Engineer: The target is endoribonuclease YbeY from Burkholderiaceae: MNKLPSIELQYASAALKNKVMSIASEKEIGQWAKKCFTNFGRITVRFINKAEAHDLNLFFRGFDKPSNVLTFPYHSKDEAIDADIVLCMPIVCLEAKVQGKSVKDHLAHLLIHGCLHAQGHDHMSKTQTKKMEALEIKLLASIGIGNPY

The starting antibody Fv, numbered sequentially along each chain, is: VH: DVQLQESGPSLVKPSQTLSLTCSVTGDSIKRGVWSWIRKFPGNRLEYMGYVLYFGGIDYNPSLKSRISITRDTSKNQYYLDLNSVTTEDTATYYCANDQLSYWGQGTLVTVSA VL: DIVLTQSPATLSVTPGNSVSLSCRASQSVGNFLHWYQQKSHESPRLLIKFASQSVSGIPSRFSGSGSGTDFTLSINSVETEDFGMYFCQQSEKSPFTFGGGTKLEIK

This is the structural model for those sequences.
Amino acid sequence: MNKLPSIELQYASAALKNKVMSIASEKEIGQWAKKCFTNFGRITVRFINKAEAHDLNLFFRGFDKPSNVLTFPYHSKDEAIDADIVLCMPIVCLEAKVQGKSVKDHLAHLLIHGCLHAQGHDHMSKTQTKKMEALEIKLLASIGIGNPY
Amino acid sequence: DVQLQESGPSLVKPSQTLSLTCSVTGDSIKRGVWSWIRKFPGNRLEYMGYVLYFGGIDYNPSLKSRISITRDTSKNQYYLDLNSVTTEDTATYYCANDQLSYWGQGTLVTVSA
Amino acid sequence: DIVLTQSPATLSVTPGNSVSLSCRASQSVGNFLHWYQQKSHESPRLLIKFASQSVSGIPSRFSGSGSGTDFTLSINSVETEDFGMYFCQQSEKSPFTFGGGTKLEIK
């Protein structure tokens, strides 16, 4: 069997937990994250509101606005996976509405996007962007979600 | 006004564990990013690691087998443990927060037999 | 690890003149590059964050520029309190790393 990380879910509030549970089960979210990895380790997925997302984005990225997803990788190359992925649920919901997607599909996409970043994937060049998007499309298809691009 | 202050022993024997405390006043460690940095003789700085307010911890890989950063939010303190020290761990140790905007005054730790 | 190379190692200047300090990264760090000053017997002080963003309480004579791999700290009209060590630091990729420093000294 493939090596897989353990997935821990955190919620900044009970209201966020209820919101996320209305969209997907914890088992589903865990399986989406696990499909992104081929090594042992630990991934924490934290669901937050706009204020916390704004503070994190300002502190780590220097942008005075909330971000939809932020990734904090702690492992080096060849180490067991150790990362945090932080998702701003109000932004996820807003983006899904604007883009005409279900919130569930958009949440899955952003989580997979964050998981790929946790492994060192990036989209700083045209080539890197195409590679990362191709992986995202493949992973989403494996969970029954169409091409988000 | 945010203030950080390091405390702990100034002399540690080789093979022992170096343990330091950072005491924080004027802000809560339930928010922000809390770091340890050291400065070797000769002005070389090394980022040792940090802990995020929600529990994420990043360690410099060169130290990962020996380092532990922990916190006690009830005391508004966070801690450094560095195991199996050698004379090459002699340095001034700093705690700092956020984008290293606030630093402690530093504490010199000498590792000597 | 991303290596930051600072040059020159030492820079001698007469107060009132302007100087530029260089930091070069071994790979792109985007704008995730920060500048610190450390005077004798003091802790480091953040001068510039994210390559060019000002920091509250820092004199306007300090400014930063650059992106990617090449960064500059500029000090317009150096004052006597500006002498000391200057370090760059990147936060693009763990482990975060510092440059070797530039000593700014009186000519």
């Amino acid at each position: 069997m493939n090596k897989l990380p353990s997935i821990e879910l955190q919620y900044a509030s009970a209201a966020l937990k209820n919101k996320v549970m209305s969209i997907a089960s914890e088992k589903e979210i865990g399986q989406w994250a696990k499909k992104c990895f081929t090594n042992f380790g630990r991934i924490t997925v934290r669901f937050i509101n706009k204020a916390e997302a704004h503070d994190l984005n300002l502190f780590f990225r220097g942008f005075d606005k909330p971000s939809n997803v932020l990734t904090f990788p702690y492992h080096s190359k060849d180490e067991a996976i150790d990362a945090d992925i932080v998702l701003c649920m109000p932004i996820v919901c807003l983006e899904a509405k604007v883009q005409g997607k279900s919130v569930k599909d958009h949440l899955a996409h952003l989580l997979i996007h964050g998981c790929l970043h946790a492994q060192g994937h990036d989209h700083m060049s045209k080539t890197q962007t195409k590679k990362m998007e191709a992986l995202e499309i493949k992973l989403l298809a494996s969970i029954g979600i169409g091409n988000p691009y | 006004d945010v203030q950080l202050q390091e405390s702990g022993p100034s002399l540690v024997k080789p093979s022992q564990t170096l343990s330091l405390t950072c005491s924080v006043t004027g802000d809560s460690i339930k928010r922000g990013v809390w770091s340890w940095i050291r400065k070797f003789p000769g002005n070389r700085l090394e980022y040792m690691g940090y802990v995020l307010y929600f529990g994420g911890i990043d360690y410099n890989p060169s130290l990962k087998s020996r380092i532990s950063i922990t916190r006690d939010t009830s005391k508004n303190q966070y801690y450094l443990d560095l195991n199996s020290v050698t004379t090459e761990d002699t340095a001034t140790y700093y705690c700092a927060n956020d984008q290293l905007s606030y630093w402690g005054q530093g504490t010199l730790v000498t590792v000597s037999a | 690890d991303i290596v930051l190379t600072q040059s020159p190692a030492t820079l001698s200047v007469t107060p009132g003149n302007s100087v530029s300090l260089s930091c070069r990264a071994s790979q792109s760090v985007g704008n995730f590059l920060h500048w610190y000053q450390q005077k004798s017997h003091e802790s480091p002080r953040l001068l510039i964050k994210f390559a060019s963003q000002s920091v509250s309480g820092i004199p306007s004579r300090f400014s930063g520029s650059g992106s990617g791999t090449d960064f500059t700290l500029s000090i317009n009209s150096v004052e006597t309190e500006d002498f000391g060590m200057y370090f760059c630091q990147q936060s693009e990729k763990s482990p975060f790393t510092f440059g070797g420093g530039t000593k700014l000294e009186i000519k």

Analyst: Every structure and outcome here reflects a computational prediction, not a lab measurement.

Engineer: The first mutant swaps G to N at VH position 56, in CDR-H2. Is the effect on affinity enhancing, neutral or detrimental?

Analyst: Strongly detrimental, by prediction. The glycine lightly brushes target Y74 and D84, whereas with asparagine the antibody has no reliable placement on the target. There may be too little room for a side chain here.

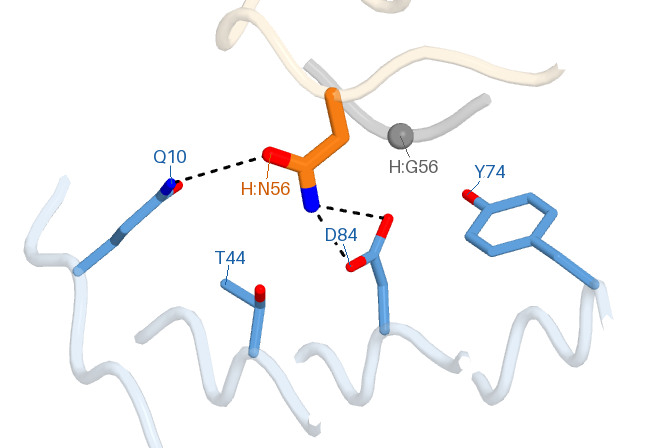
VH G to N at position 56, with the old residue gray, the new one orange, and target Q10, T44, Y74 and D84 blue. The close-ups each come from a single predicted structure, whose polar contacts are dashed; the description keeps to bonds found in a majority of the models.

Engineer: Would D to I at VH position 58, together with D to V at VH position 98, make the binder better?

Analyst: Probably not; it looks worse than the starting design. VH I58 rests against target Y74 as the aspartate does, while V98, in CDR-H3, loses a faint contact with target F59. Neither swap can be blamed alone.

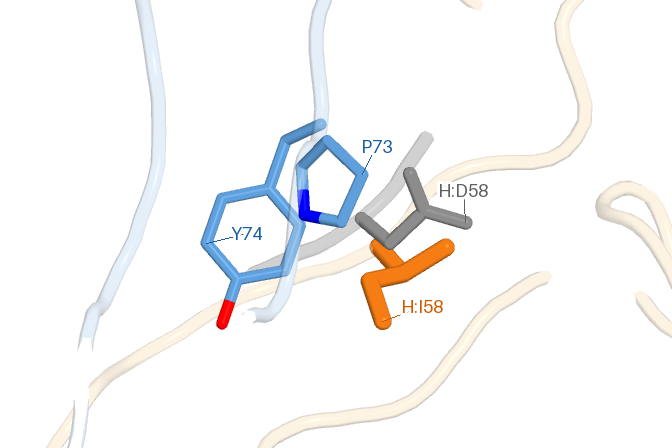
VH D to I at position 58, beside target P73 and Y74.

Engineer: Assume G to T at VH position 56. Is binding predicted to drop?

Analyst: Yes, it's predicted to drop sharply. The glycine's light contact with target Y74 and D84 again gives way to an uncertain binding position. Both replacements suggest that this loop needs glycine's small size or backbone flexibility.

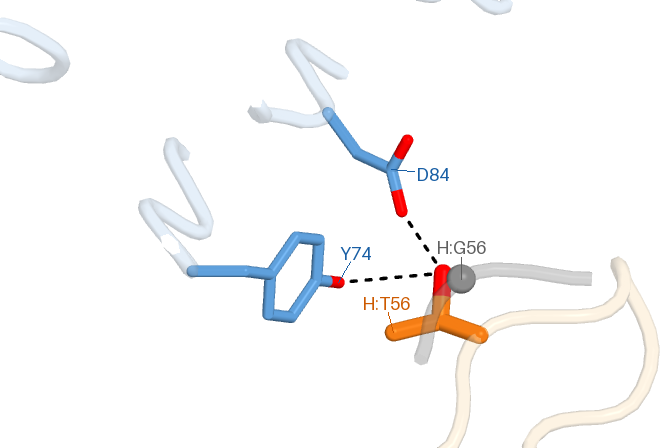
VH G to T at position 56, near target Y74 and D84.

Engineer: How would you classify D to N at VH position 98, combined with F to W at VL position 96?

Analyst: As enhancing predicted affinity. VH N98 settles against target F59, which the aspartate only grazes. In CDR-L3, VL W96 reaches target F60, where the smaller phenylalanine makes no lasting contact. Removing a charge and enlarging a ring plausibly suit this aromatic patch, though their contributions can't be separated. Both swaps carry forward into the current lead.

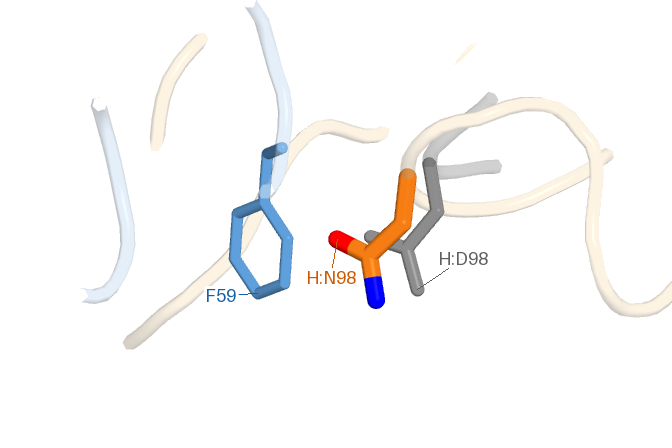
VH D to N at position 98, with target F59.

Engineer: Would F to I at VH position 54 improve on that?

Analyst: Probably, yes. The phenylalanine lies against target R46, L56, F72, D84 and V86. Isoleucine keeps only R46 and D84 of those, but its backbone hydrogen-bonds to target Q10, and the VH G56 backbone gains a hydrogen bond to target D84. The smaller side chain may let CDR-H2 seat more closely. This mutant becomes the current lead.

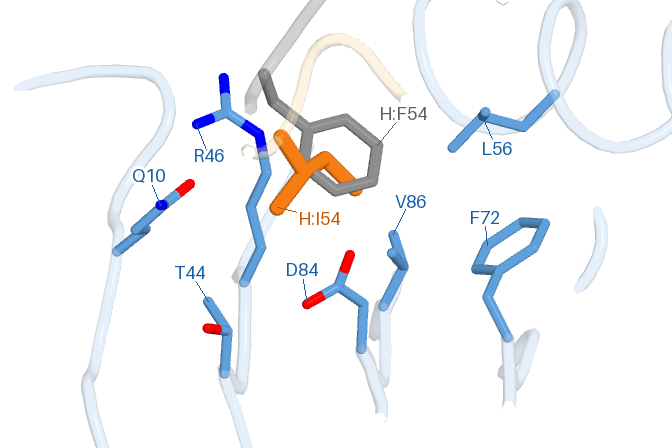
VH F to I at position 54, among target Q10, R46, L56, F72, D84 and V86.

Engineer: Suppose we swap L to I at VH position 52. Is binding expected to fall?

Analyst: Yes, it's expected to fall. Both isomers nestle against target F60 and F72, so the contacts don't explain the loss. Branching closer to the backbone may fit those rings less comfortably.

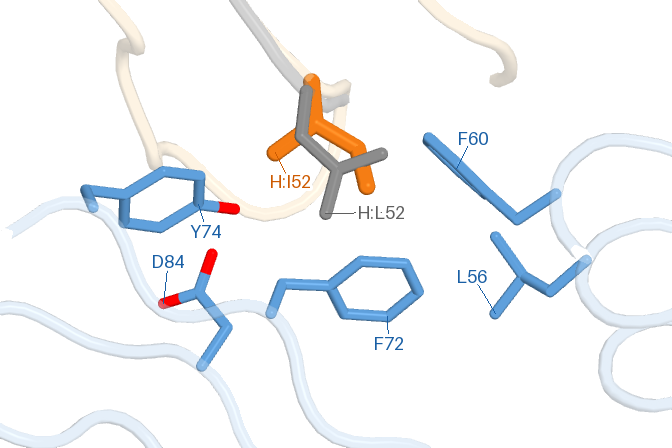
VH L to I at position 52, with target L56, F60 and F72.

Engineer: Is G to A at VH position 55 enhancing, neutral or detrimental?

Analyst: Detrimental, in the prediction. Glycine skims target D84, and alanine adds only glancing contacts with target R42 and T44. The extra methyl group may crowd the loop or restrict its turn.

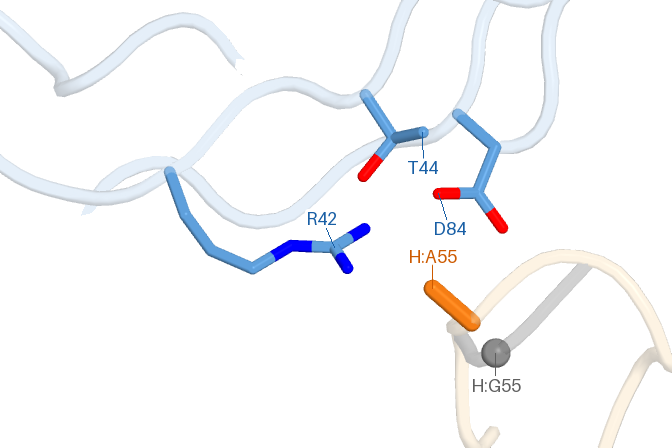
VH G to A at position 55, near target R42, T44 and D84.

Engineer: Would I to Y at VH position 54 make a better binder?

Analyst: Probably not; it looks much worse than the current lead. Tyrosine still meets target R46 and D84, and hydrogen-bonds to the latter. However, the backbone bonds from VH positions 54 and 56 disappear, VH R31 stops packing against target E52, and VH L52 loses target F72. The bulky ring seems to disturb its neighbors' fit.

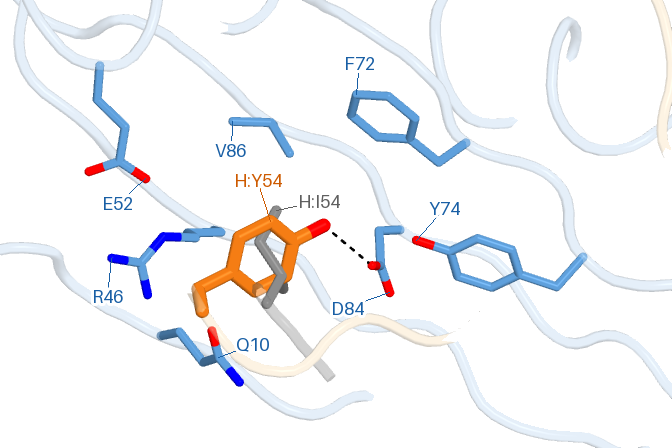
VH I to Y at position 54, among target Q10, R46, E52, F72 and D84.

Engineer: Assume Y to T at VH position 53. Does predicted binding drop?

Analyst: Yes, it's predicted to drop steeply. This CDR-H2 tyrosine hydrogen-bonds to E52 and leans on E52 and L56 in a target helix. With threonine, no dependable arrangement emerges, perhaps because it is too short to do both jobs.

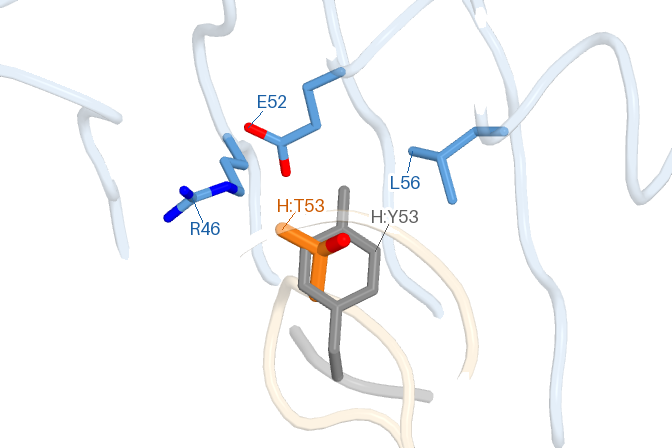
VH Y to T at position 53, beside target R46, E52 and L56.

Engineer: Classify a pair of VH swaps: Y to R at position 53 and I to L at position 54.

Analyst: Predicted to be severely detrimental. The pair replaces the ring on target E52 and L56 and the isoleucine on target R46 and D84, and the resulting complex is too uncertain to read contacts from. Arginine could in principle pair with target E52, but nothing here supports that.

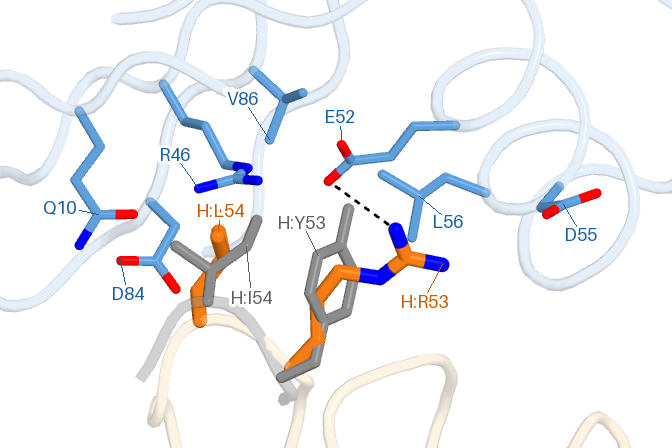
VH Y to R at position 53 and I to L at position 54, with target Q10, R46, E52, L56 and D84.

Engineer: Would F to I at VL position 32, in CDR-L1, help?

Analyst: Probably, yes. Phenylalanine presses against target R61, while isoleucine only brushes target F60 and R61. Less contact doesn't readily explain a gain, although the smaller residue might relieve crowding. The swap joins the current lead.

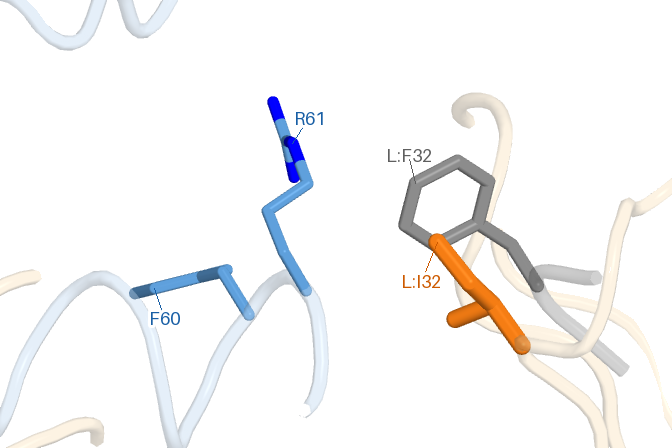
VL F to I at position 32, near target F60 and R61.

Engineer: With Q to N at VH position 99, is binding predicted to weaken?

Analyst: No, it's predicted to stay about level. The shorter amide in CDR-H3 still sits against target F59 but loses the hydrogen bond to its backbone, suggesting that bond is dispensable. The current lead keeps glutamine.

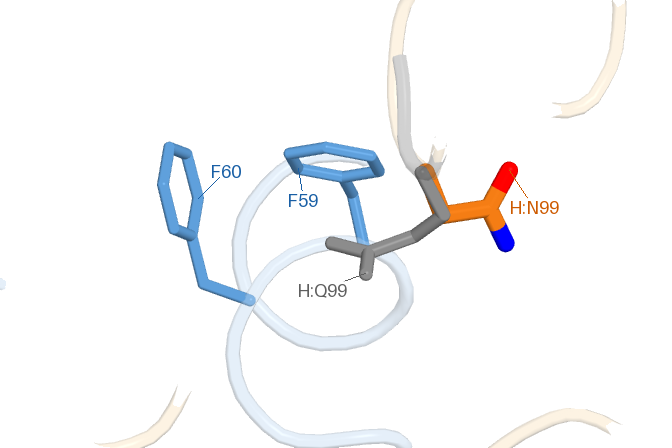
VH Q to N at position 99, beside target F59 and F60.

Engineer: How do you classify R to Y at VH position 31 plus V to E at VH position 33, both in CDR-H1?

Analyst: As highly detrimental to modelled affinity. VH R31 forms a salt bridge with target D55 and lies along target E52, whereas tyrosine finds no stable partner. VH E33 still meets target F60, but puts a charge where valine offers a nonpolar surface. Either change could be costly.

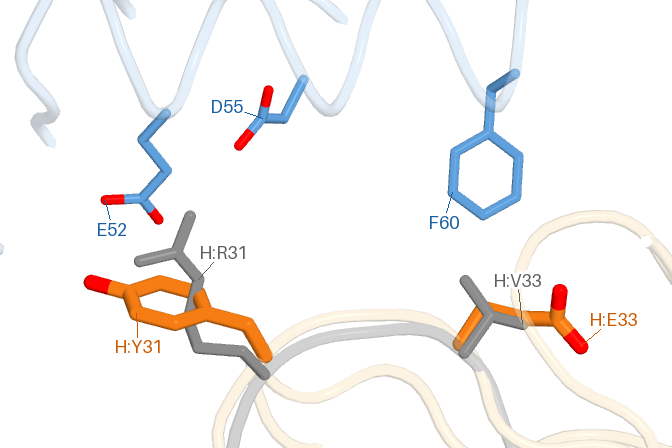
VH R to Y at position 31 and V to E at position 33, with target E52, D55 and F60.

Engineer: Would Y to W at VH position 53 be an improvement?

Analyst: Probably not; it looks far worse. Tryptophan retains the hydrogen bond to target E52 and the packing against target E52 and L56, so the contacts leave this unexplained. Its larger ring system may fit awkwardly.

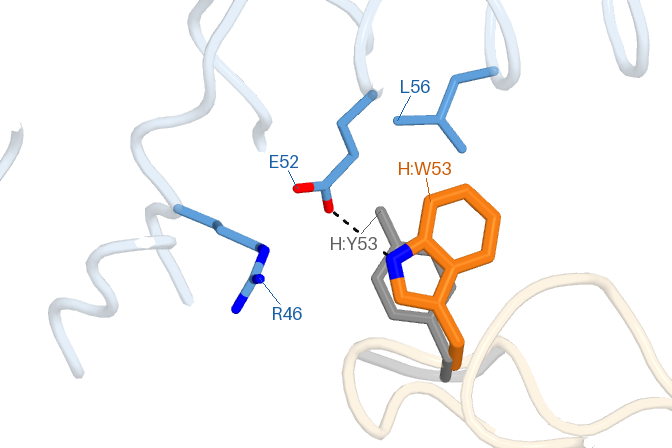
VH Y to W at position 53, near target R46, E52 and L56.

Engineer: Assume I to Y at VH position 57 and F to I at VL position 50. Is binding expected to drop?

Analyst: Yes, a drop is predicted. VH position 57 goes from grazing target Y74 and D82 to grazing only Y74. In CDR-L2, VL I50 keeps target G62 but loses the phenylalanine's contacts with target F60 and R61, and VL Q53 loses its hydrogen bond to the target G62 backbone. Those losses may matter, but neither swap is tested alone.

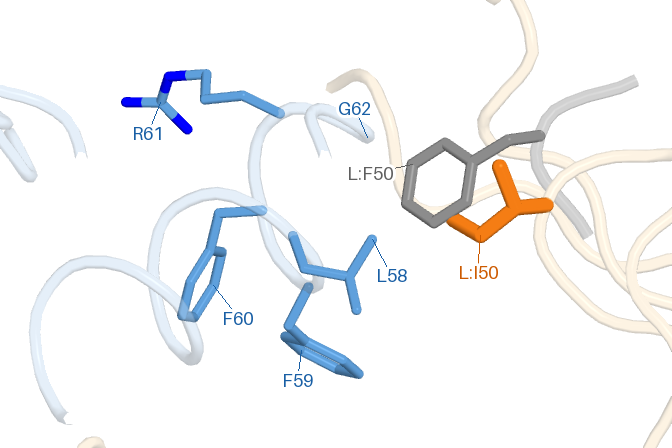
VL F to I at position 50, beside target F60, R61 and G62.

Engineer: Is Y to H at VH position 53 enhancing, neutral or detrimental?

Analyst: Detrimental by prediction, though less so than the other swaps here. Like tyrosine, histidine hydrogen-bonds to target E52 and contacts target E52 and L56. Unchanged partners can't account for the loss, but tyrosine's particular size and reach might.

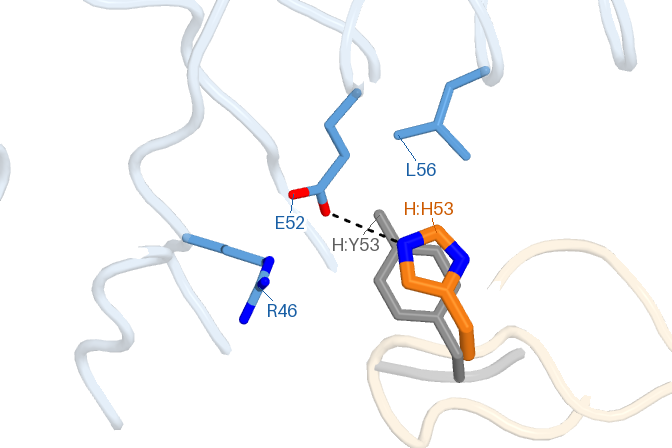
VH Y to H at position 53, with target R46, E52 and L56.

Engineer: Which design comes out best overall?

Analyst: The one carrying F to I at VH position 54, D to N at VH position 98, F to I at VL position 32 and F to W at VL position 96. It is predicted to be far better than the start, with a confidently modelled interface.

Its sequence is: VH: DVQLQESGPSLVKPSQTLSLTCSVTGDSIKRGVWSWIRKFPGNRLEYMGYVLYIGGIDYNPSLKSRISITRDTSKNQYYLDLNSVTTEDTATYYCANNQLSYWGQGTLVTVSA VL: DIVLTQSPATLSVTPGNSVSLSCRASQSVGNILHWYQQKSHESPRLLIKFASQSVSGIPSRFSGSGSGTDFTLSINSVETEDFGMYFCQQSEKSPWTFGGGTKLEIK

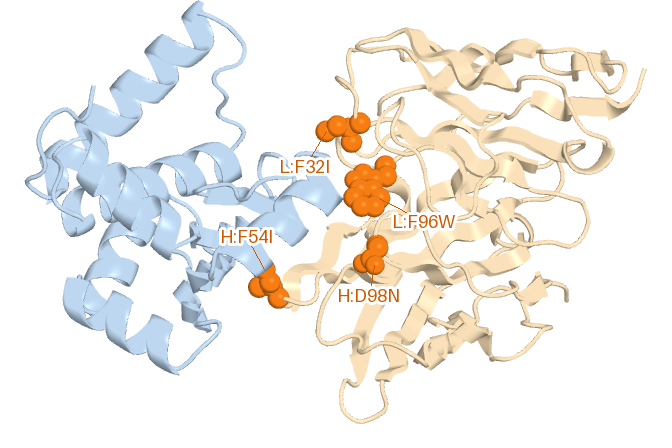
The whole final complex, with the target pale blue, the binder pale orange and side chains that differ from the start as orange spheres.

Engineer: What does this target want from a binder?

Analyst: The predictions favor a closely fitted CDR-H2. That means VH L52 against target F60 and F72, VH Y53 on target E52 and L56, and isoleucine rather than an aromatic ring at VH position 54. Glycines suit VH positions 55 and 56, and the loop's backbone hydrogen-bonds to target Q10 and D84.

They also favor uncharged partners around target F59 and F60: amides at VH positions 98 and 99, nonpolar VH V33, and aromatic VL F50 and W96, with isoleucine preferred to phenylalanine at VL position 32. Positively charged VH R31 and K64 pair with target D55 and E79, while VH Y50 and D58 meet target Y74. Several of these preferences rest on paired swaps, and VH Y50 and K64 are untested.

The changes to avoid are adding side chains at the two glycines, replacing VH Y53 or L52, and putting a bulky ring at VH position 54. More tentatively, avoid losing the salt bridge to target D55, removing the VL F50 ring, or placing a negative charge against target F60.